# A two-helix minibinder on the helical face of a chemotaxis protein

The surface this binder covers is long and helical, formed by one stretch near the target's N-terminus and another towards its C-terminus. Leucines, isoleucines and alanines run along it among polar and charged side chains. The target is a chemotaxis protein, or possibly one domain of it, from an unclassified member of the Cyanobacteriota, and the binder is a 78-residue protein with two helices.

Target sequence: MNAGDRFDDLDARLERLLQTTIQQASNLESLIFGTGQLLEGTTELRLMMNQLMQSSTQLMEVSTRLVQVSDSTRTDTSQTKADIADIKNDIAELRQSVRDLVVASQAQQQSIQAQQQSIERIALVAETQSVQLRNQREDIALLAQTAARQQQMLETLLQRG

Starting binder: SSEKLEEILKLQKEAQKASKKAIKLIKKIRKLYKKLQKAGGDIDEAEEINEEIEEAQEEYGEVHDEAYKLIKKILKLL

The predicted pose of the binder on its target:
Amino acid sequence: MNAGDRFDDLDARLERLLQTTIQQASNLESLIFGTGQLLEGTTELRLMMNQLMQSSTQLMEVSTRLVQVSDSTRTDTSQTKADIADIKNDIAELRQSVRDLVVASQAQQQSIQAQQQSIERIALVAETQSVQLRNQREDIALLAQTAARQQQMLETLLQRG
Amino acid sequence: SSEKLEEILKLQKEAQKASKKAIKLIKKIRKLYKKLQKAGGDIDEAEEINEEIEEAQEEYGEVHDEAYKLIKKILKLL
């Protein structure tokens, strides 16, 4: 194999190394987007949990008022009846809001789990590519040394001709 | 969990920076080998170019190893 053939082989190997490294950077960009989406989903879940805690606290306050109103309704008052009706409407709205949040949280958790699996696969591919790049780097360094030496030897011989 | 994801995102961005730097170094090494091929029998020019190639190859190795270590850290946290 002459020096020109070794340089052509070296250039072809460098092109493959370049394309694999570009693919690794693209895979990392996909991982960044996926992890960003997971962060947003986790933040939304935390906000939903805080809303559920606030709704639960409000339900406990309403329940306490219902017991107090029930204890004092032994004398029947129009204000007590209005308070109970308002409490019932508030409870119905809170229950619906909690159900909506639970459904949204479950759907988001399933999406997060699917994204985590995809991210794990891409990360494993990136690790494999890093190993391949190390091996290619070592091969290319050897070929480059040999090709440069062969070209220098050929140039020396031709100068004496 | 959120802290873990933030750390993973930071490591992913660092690994991507290393990969992009590696791309630039591969292009530089490729250009230097073409320049070496054109130098022909000029021994002084060829030696200078070989020194530049060795420096770029060493830097590429450091950057590649950095990217690899970062990717391994990401996998550990997953």

All structures and outcomes here are computed rather than measured, and real binding may differ. Each mutant carries one change to the binder and is compared with the incumbent, the best design so far.

## Along the first helix

How does Gln16Phe affect predicted recognition of the target? Recognition is expected to improve. The binder's Gln16, midway along the first helix, lies against the target's Leu28, Glu29 and Ile32. Phenylalanine keeps these neighbours and also reaches Ala25, while the binder's distant Leu78 loses touch with the target's Ile119. The patch around position 16 is mostly nonpolar, so a hydrophobic ring probably covers it better than a polar amide does. This mutant becomes the incumbent.

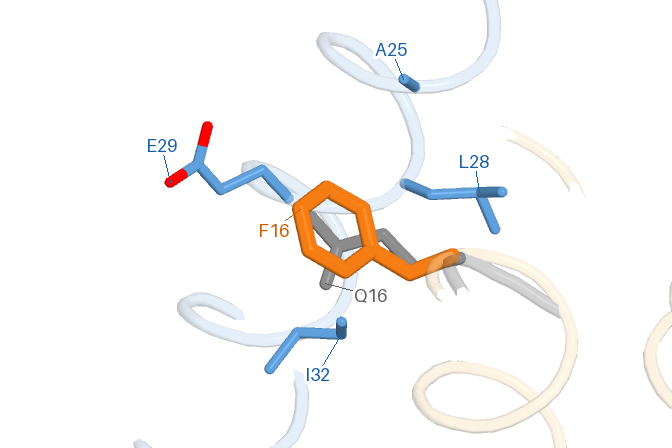
Gln16Phe beside the target's Ala25, Leu28, Glu29 and Ile32, with the old side chain in grey, the new one in orange and target residues in blue. Dashes in these pictures mark polar contacts in a single prediction; the text follows the consensus of the predictions, so the two can differ.

Is predicted binding better after Arg30Tyr, or not? No, it is far worse. Further along the same helix, the binder's Arg30 forms salt bridges with the target's Asp11 and Glu15 and rests against Leu14. With tyrosine there, the model finds no reliable placement for the binder. Losing the positive charge that pairs with this acidic patch is the likely cause, and arginine stays.

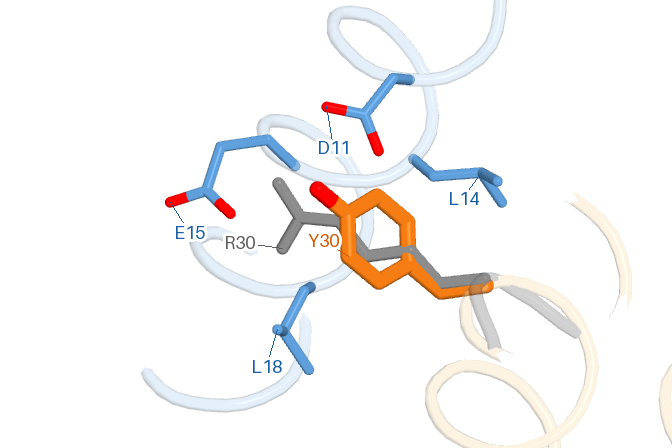
Arg30Tyr overlaid on the incumbent's pose, with the target's Asp11, Leu14, Glu15 and Leu18.

What impact does Phe16Leu have on computed binding strength? It is essentially unaffected. Leucine touches the same target residues as phenylalanine: Ala25, Leu28, Glu29 and Ile32. This suggests that the patch needs a sizeable hydrophobic side chain, which does not have to be aromatic. With nothing gained, the incumbent keeps Phe16.

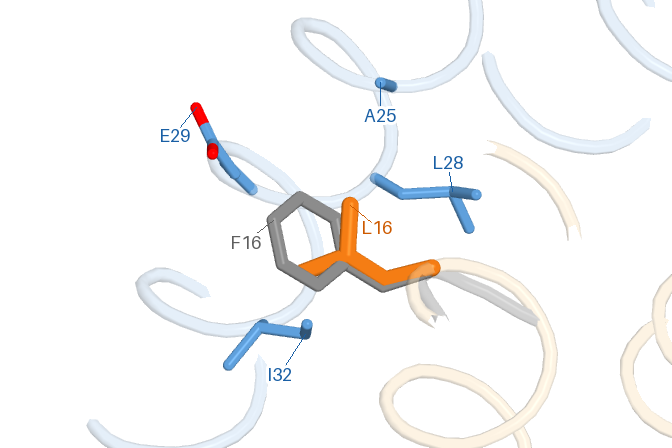
Phe16Leu, with the two binders superimposed, beside the target's Ala25, Leu28, Glu29 and Ile32.

## The second helix and the binder's N-terminus

What does Glu54Gln do to complex formation in the model? Complex formation is predicted to be favoured. Glu54, on the binder's second helix, has no lasting contact with the target, whereas glutamine settles against the target's Ala147 and Gln151. The binder's Gln57 also gains a hydrogen bond to the backbone of the target's Ala144, although binder Tyr60 loses contact with target Leu17. Glutamine has nearly the shape of glutamate without the charge, so it plausibly costs less to draw out of water and lay against this uncharged spot. The change joins Phe16 in the incumbent.

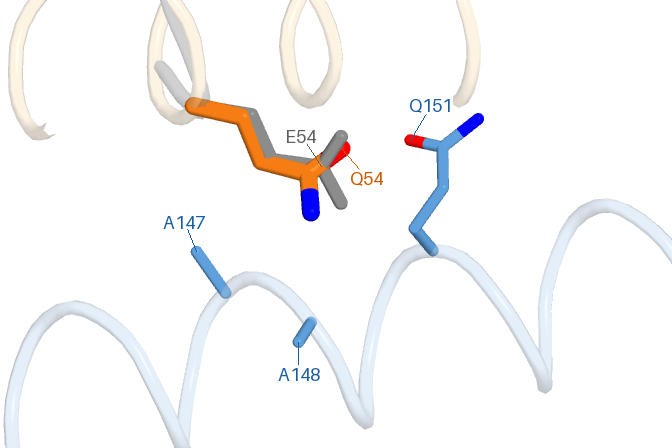
Glu54Gln, with the two binders superimposed, beside the target's Ala147, Ala148 and Gln151.

Good or bad for predicted binding: Leu5Phe? Bad. Near the binder's N-terminus, Leu5 sits against the target's Leu38 and Leu39. Phenylalanine keeps both and extends to Gln116. Elsewhere, binder Ser2 loses a hydrogen bond to target Arg46 and binder Glu47 leaves target Leu154 and Leu158, while Ile26 and Arg30 gain contact with the target's Thr21 and Asp11, respectively. The larger ring may nudge the binder out of its best fit, so touching more of the target is not necessarily a benefit. Leucine stays.

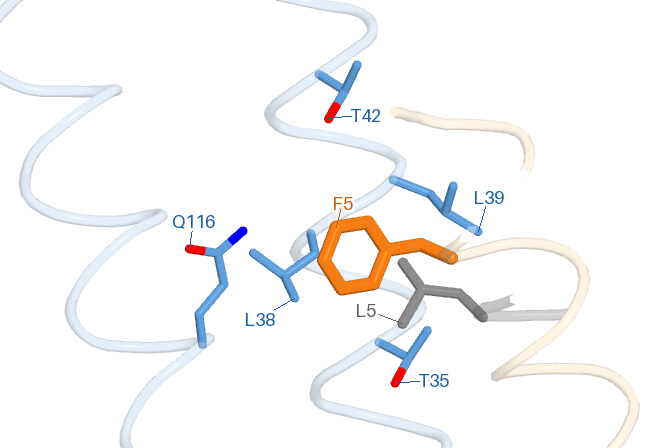
Leu5Phe among the target's Thr35, Leu38, Leu39, Thr42 and Gln116.

Would the binder be expected to recognise the target differently after Ile8Leu? Yes, predicted recognition suffers. At binder position 8, either side chain only grazes the target's Thr35. The differences lie further off: the hydrogen bond from binder Ser2 to target Arg46 disappears, binder Ile43 leaves target Leu157, and binder Ile26 trades target Leu14 for Thr21. Some contact is also gained, including binder Leu36 with target Phe7. The local contacts do not explain the decline, and the incumbent keeps Ile8.

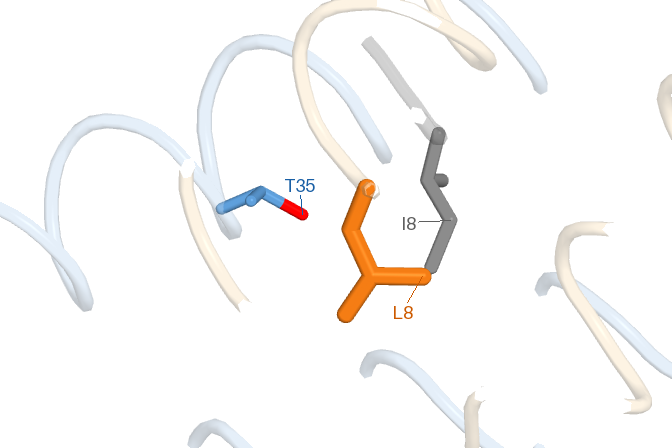
Ile8Leu next to the target's Thr35.

Does the model expect better binding after Asn50Tyr? No, it expects much worse. Asn50, on the binder's second helix, hydrogen-bonds to the target's Gln151 and to the backbone of Ala147, and nestles against Gln150 and Leu154. Tyrosine gives all this up and touches only Ala148, and the binder's Ile43 also loses the target's Leu157. A short amide can donate and accept hydrogen bonds close to its own helix, while tyrosine's hydroxyl sits beyond a bulky ring, probably too far out to substitute. The change is dropped.

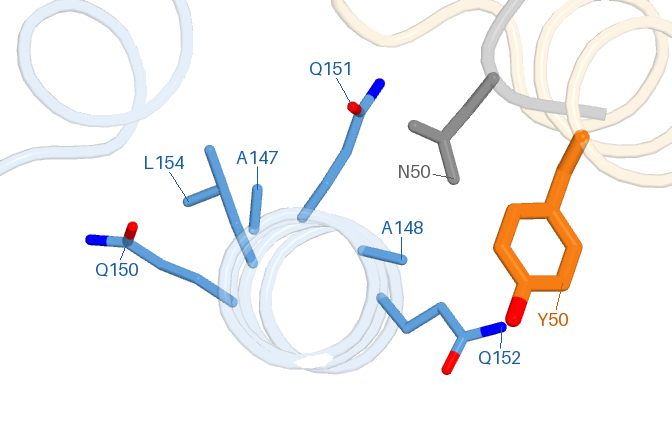
Asn50Tyr with the target's Ala147, Ala148, Gln150, Gln151, Gln152 and Leu154.

How does predicted binding strength respond to Tyr68Trp? It falls sharply. Tyr68, further along the binder's second helix, leans on the target's Ser130 and Leu133, but tryptophan finds no consistent partner. Up the helix, binder Gln57 loses its hydrogen bond to target Ala144, and binder Glu47 leaves target Leu154. The wider double ring may not fit where tyrosine does, unsettling much of the helix. Tyrosine stays.

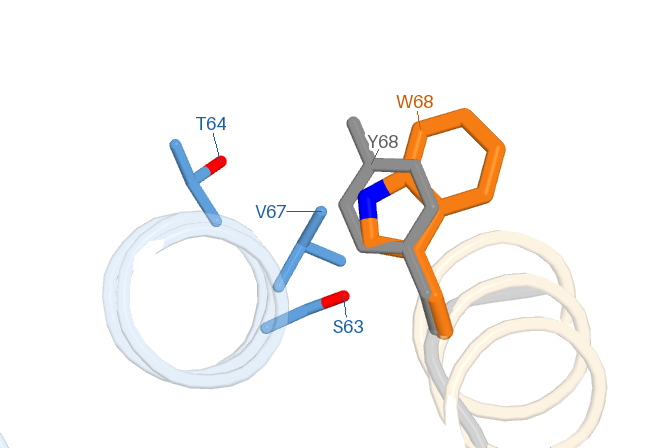
Tyr68Trp, with the two binders superimposed, shown with the target's Ser63, Thr64 and Val67.

## The central interface and the binder's C-terminus

What is the predicted outcome of Ser19Gln for complex formation? The complex is expected to be favoured. In the incumbent, the binder's Ser19 touches the target's Ala25, about a helical turn from Phe16. Glutamine instead lies along the target's Thr21 and hydrogen-bonds to Gln24. Serine makes a bond to Gln24 in the starting model but not in the incumbent, so the longer side chain may simply reach this partner more dependably. The gain comes even though binder Gln57 loses its bond to target Ala144. The incumbent now carries Gln16Phe/Ser19Gln/Glu54Gln.

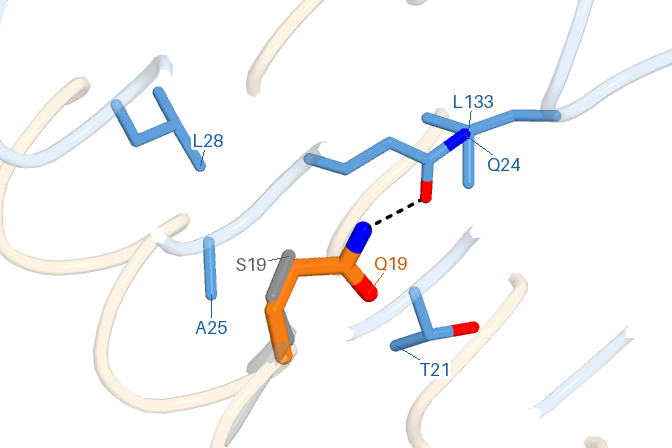
Ser19Gln among the target's Thr21, Gln24, Ala25, Leu28 and Leu133.

Is Tyr60Trp good or bad for binding, as modelled? Very bad. Tyr60, in the middle of the binder's second helix, rests on the target's Ile140. Tryptophan keeps that contact and adds the target's Leu17, which looks attractive on paper. The contacts do not account for so large a drop, though the bigger ring may be hard to accommodate. The incumbent keeps tyrosine.

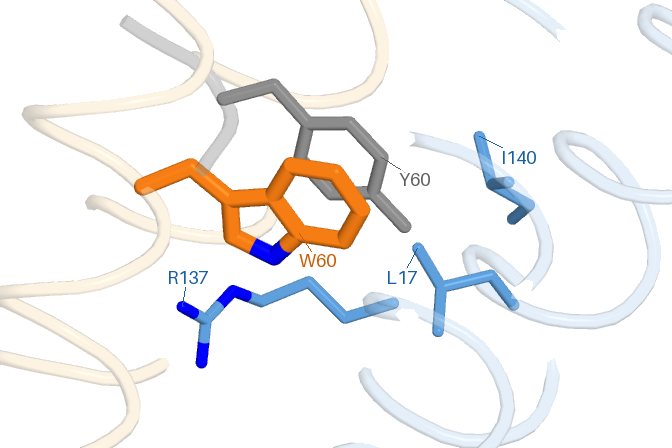
Tyr60Trp beside the target's Leu17, Arg137 and Ile140.

What effect should Leu78Val have on recognition of the target? Predicted recognition looks essentially the same. Leu78, in the loop at the binder's C-terminus, touches the target's Ile122 and Ala123, and the shorter valine retains only Ala123. Chain ends tend to be mobile, so the lost contact probably contributes little. Leucine is retained.

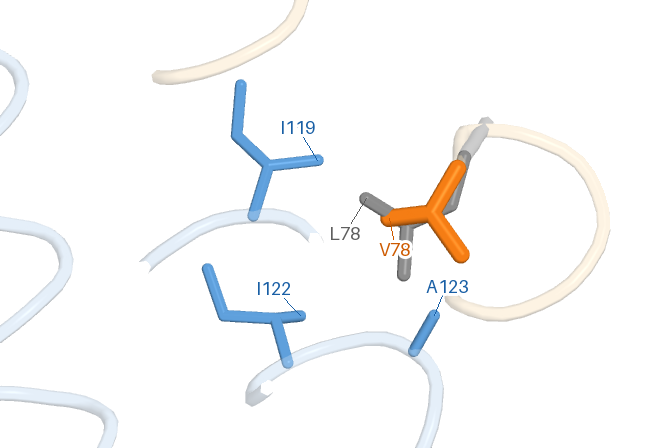
Leu78Val near the target's Ile119, Ile122 and Ala123.

## Charges on and around the interface

Does Phe16Glu make predicted binding better, or not? It makes it far worse. The binder's Phe16 covers the target's Ala25, Leu28, Glu29 and Ile32, and with glutamate the model cannot place the binder with confidence. A carboxylate here would face a mostly nonpolar patch and sit near the like charge of Glu29. That reading fits the other residues tried: phenylalanine and leucine do equally well, neutral glutamine less well, and glutamate poorly. Phe16 stays.

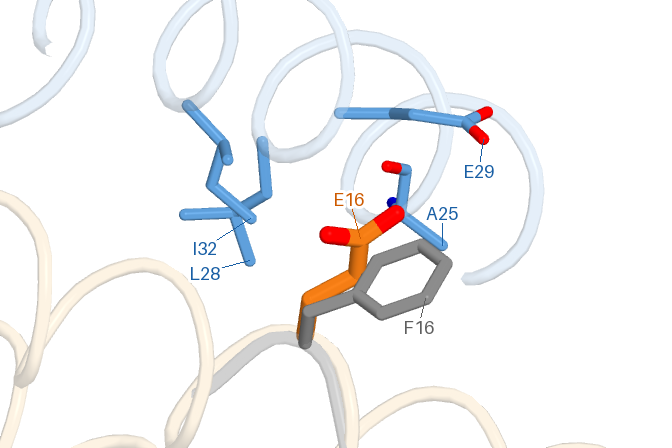
Phe16Glu overlaid on the incumbent's pose, with the target's Ala25, Leu28, Glu29 and Ile32.

What is the impact of Arg30Tyr on computed binding strength now that Gln19 and Gln54 are present? It again decreases greatly. The binder's Arg30 still pairs with the target's Asp11 and Glu15 beside Leu14, and the tyrosine mutant again has no dependable pose. The two glutamines apparently cannot make up for the missing salt bridges, and the incumbent stands.

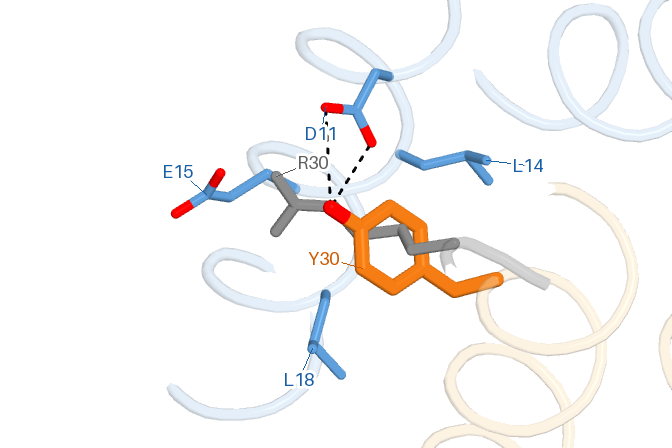
Arg30Tyr with the target's Asp11, Leu14, Glu15 and Leu18.

How is complex formation expected to fare with Glu47Phe? It is predicted to be strongly disfavoured. Glu47, early in the binder's second helix, hydrogen-bonds to the target's Gln151 and lies against Leu154 and Leu158, but is also near the like charge of Glu155. Phenylalanine removes that charge, yet the binder adopts a different pose, with the ring against the target's Phe33. The hydrogen bond may help fix the original position, or the ring may favour a competing hydrophobic site. The change is not kept.

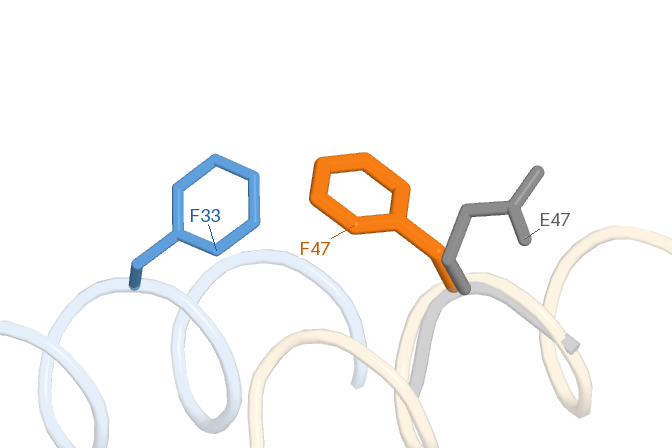
Glu47Phe, with the old binder overlaid on the mutant's pose, beside the target's Phe33.

Good or bad for expected binding: Lys72Ser? Neither. Lys72, late in the binder's second helix, only brushes the target's Ser130, and serine makes no persistent contact. The lysine has no salt bridge to the target to lose, which probably explains why its charge and length matter so little. The incumbent is unchanged.

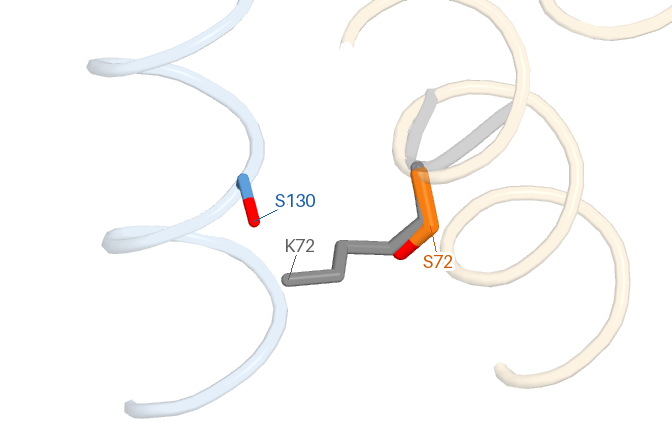
Lys72Ser near the target's Ser130.

How well is the binder predicted to recognise the target after Arg30Pro? Recognition suffers greatly. The salt bridges to the target's Asp11 and Glu15 are gone, and the binder moves to another pose, in which Pro30 meets the target's Leu45, Leu94 and Ser97. Proline lacks a backbone NH and may also distort the helix. Since tyrosine fares badly too, loss of the arginine's charge pairing is the simplest shared explanation. Arg30 stays.

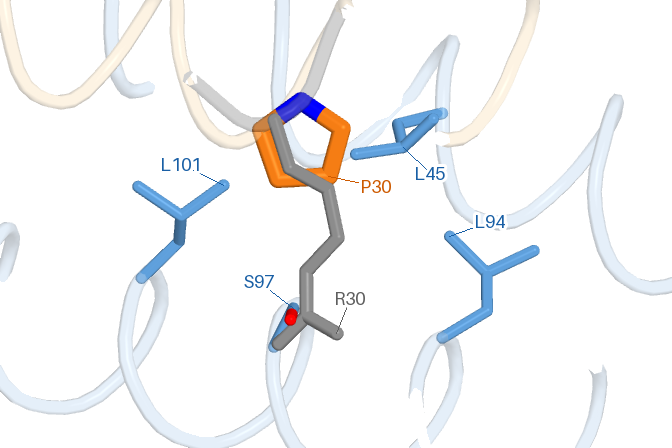
Arg30Pro, with the old binder overlaid on the mutant's pose, beside the target's Leu45, Leu94, Ser97 and Leu101.

## The whole interface

The best design is Gln16Phe/Ser19Gln/Glu54Gln. It is predicted to bind far better than the starting design, and its interface is modelled with confidence.

Final binder: SSEKLEEILKLQKEAFKAQKKAIKLIKKIRKLYKKLQKAGGDIDEAEEINEEIQEAQEEYGEVHDEAYKLIKKILKLL

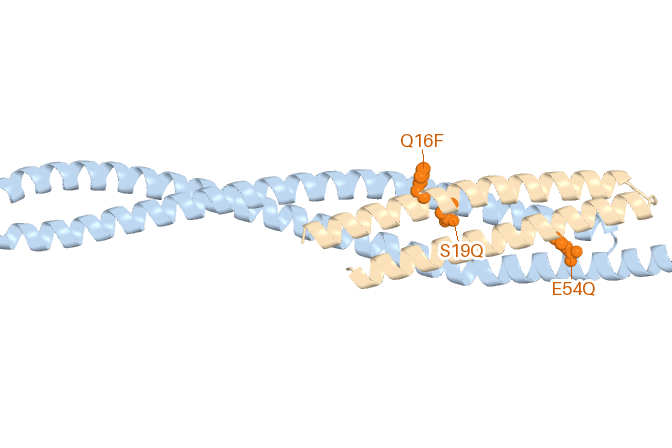
The whole final complex, with the target in pale blue, the binder in pale orange and the side chains that differ from the start as orange spheres.

On the binder's first helix, the predictions favour a sizeable hydrophobic residue at 16, phenylalanine or leucine, over the target's Leu28 and Ile32. They favour glutamine at 19, reaching the target's Gln24, and arginine at 30, pairing with Asp11 and Glu15. Leucine does better than phenylalanine at 5, and isoleucine better than leucine at 8. The binder's Leu9, Ile23, Ile26 and Ile29 add further nonpolar contact, though their importance is untested.

On the second helix, the predictions favour polar side chains around the target's Gln151: glutamate at 47 and asparagine at 50 for hydrogen bonding, and neutral glutamine at 54. Tyrosine suits 60 and 68, against the target's Ile140 and Leu133, respectively. Positions 72 and 78 tolerate the smaller residues tried.

The predictions argue against a negative charge at 16, tyrosine or proline in place of Arg30, aromatic rings in place of the hydrogen-bonding residues at 47 and 50, and enlarging either tyrosine at 60 or 68 to tryptophan.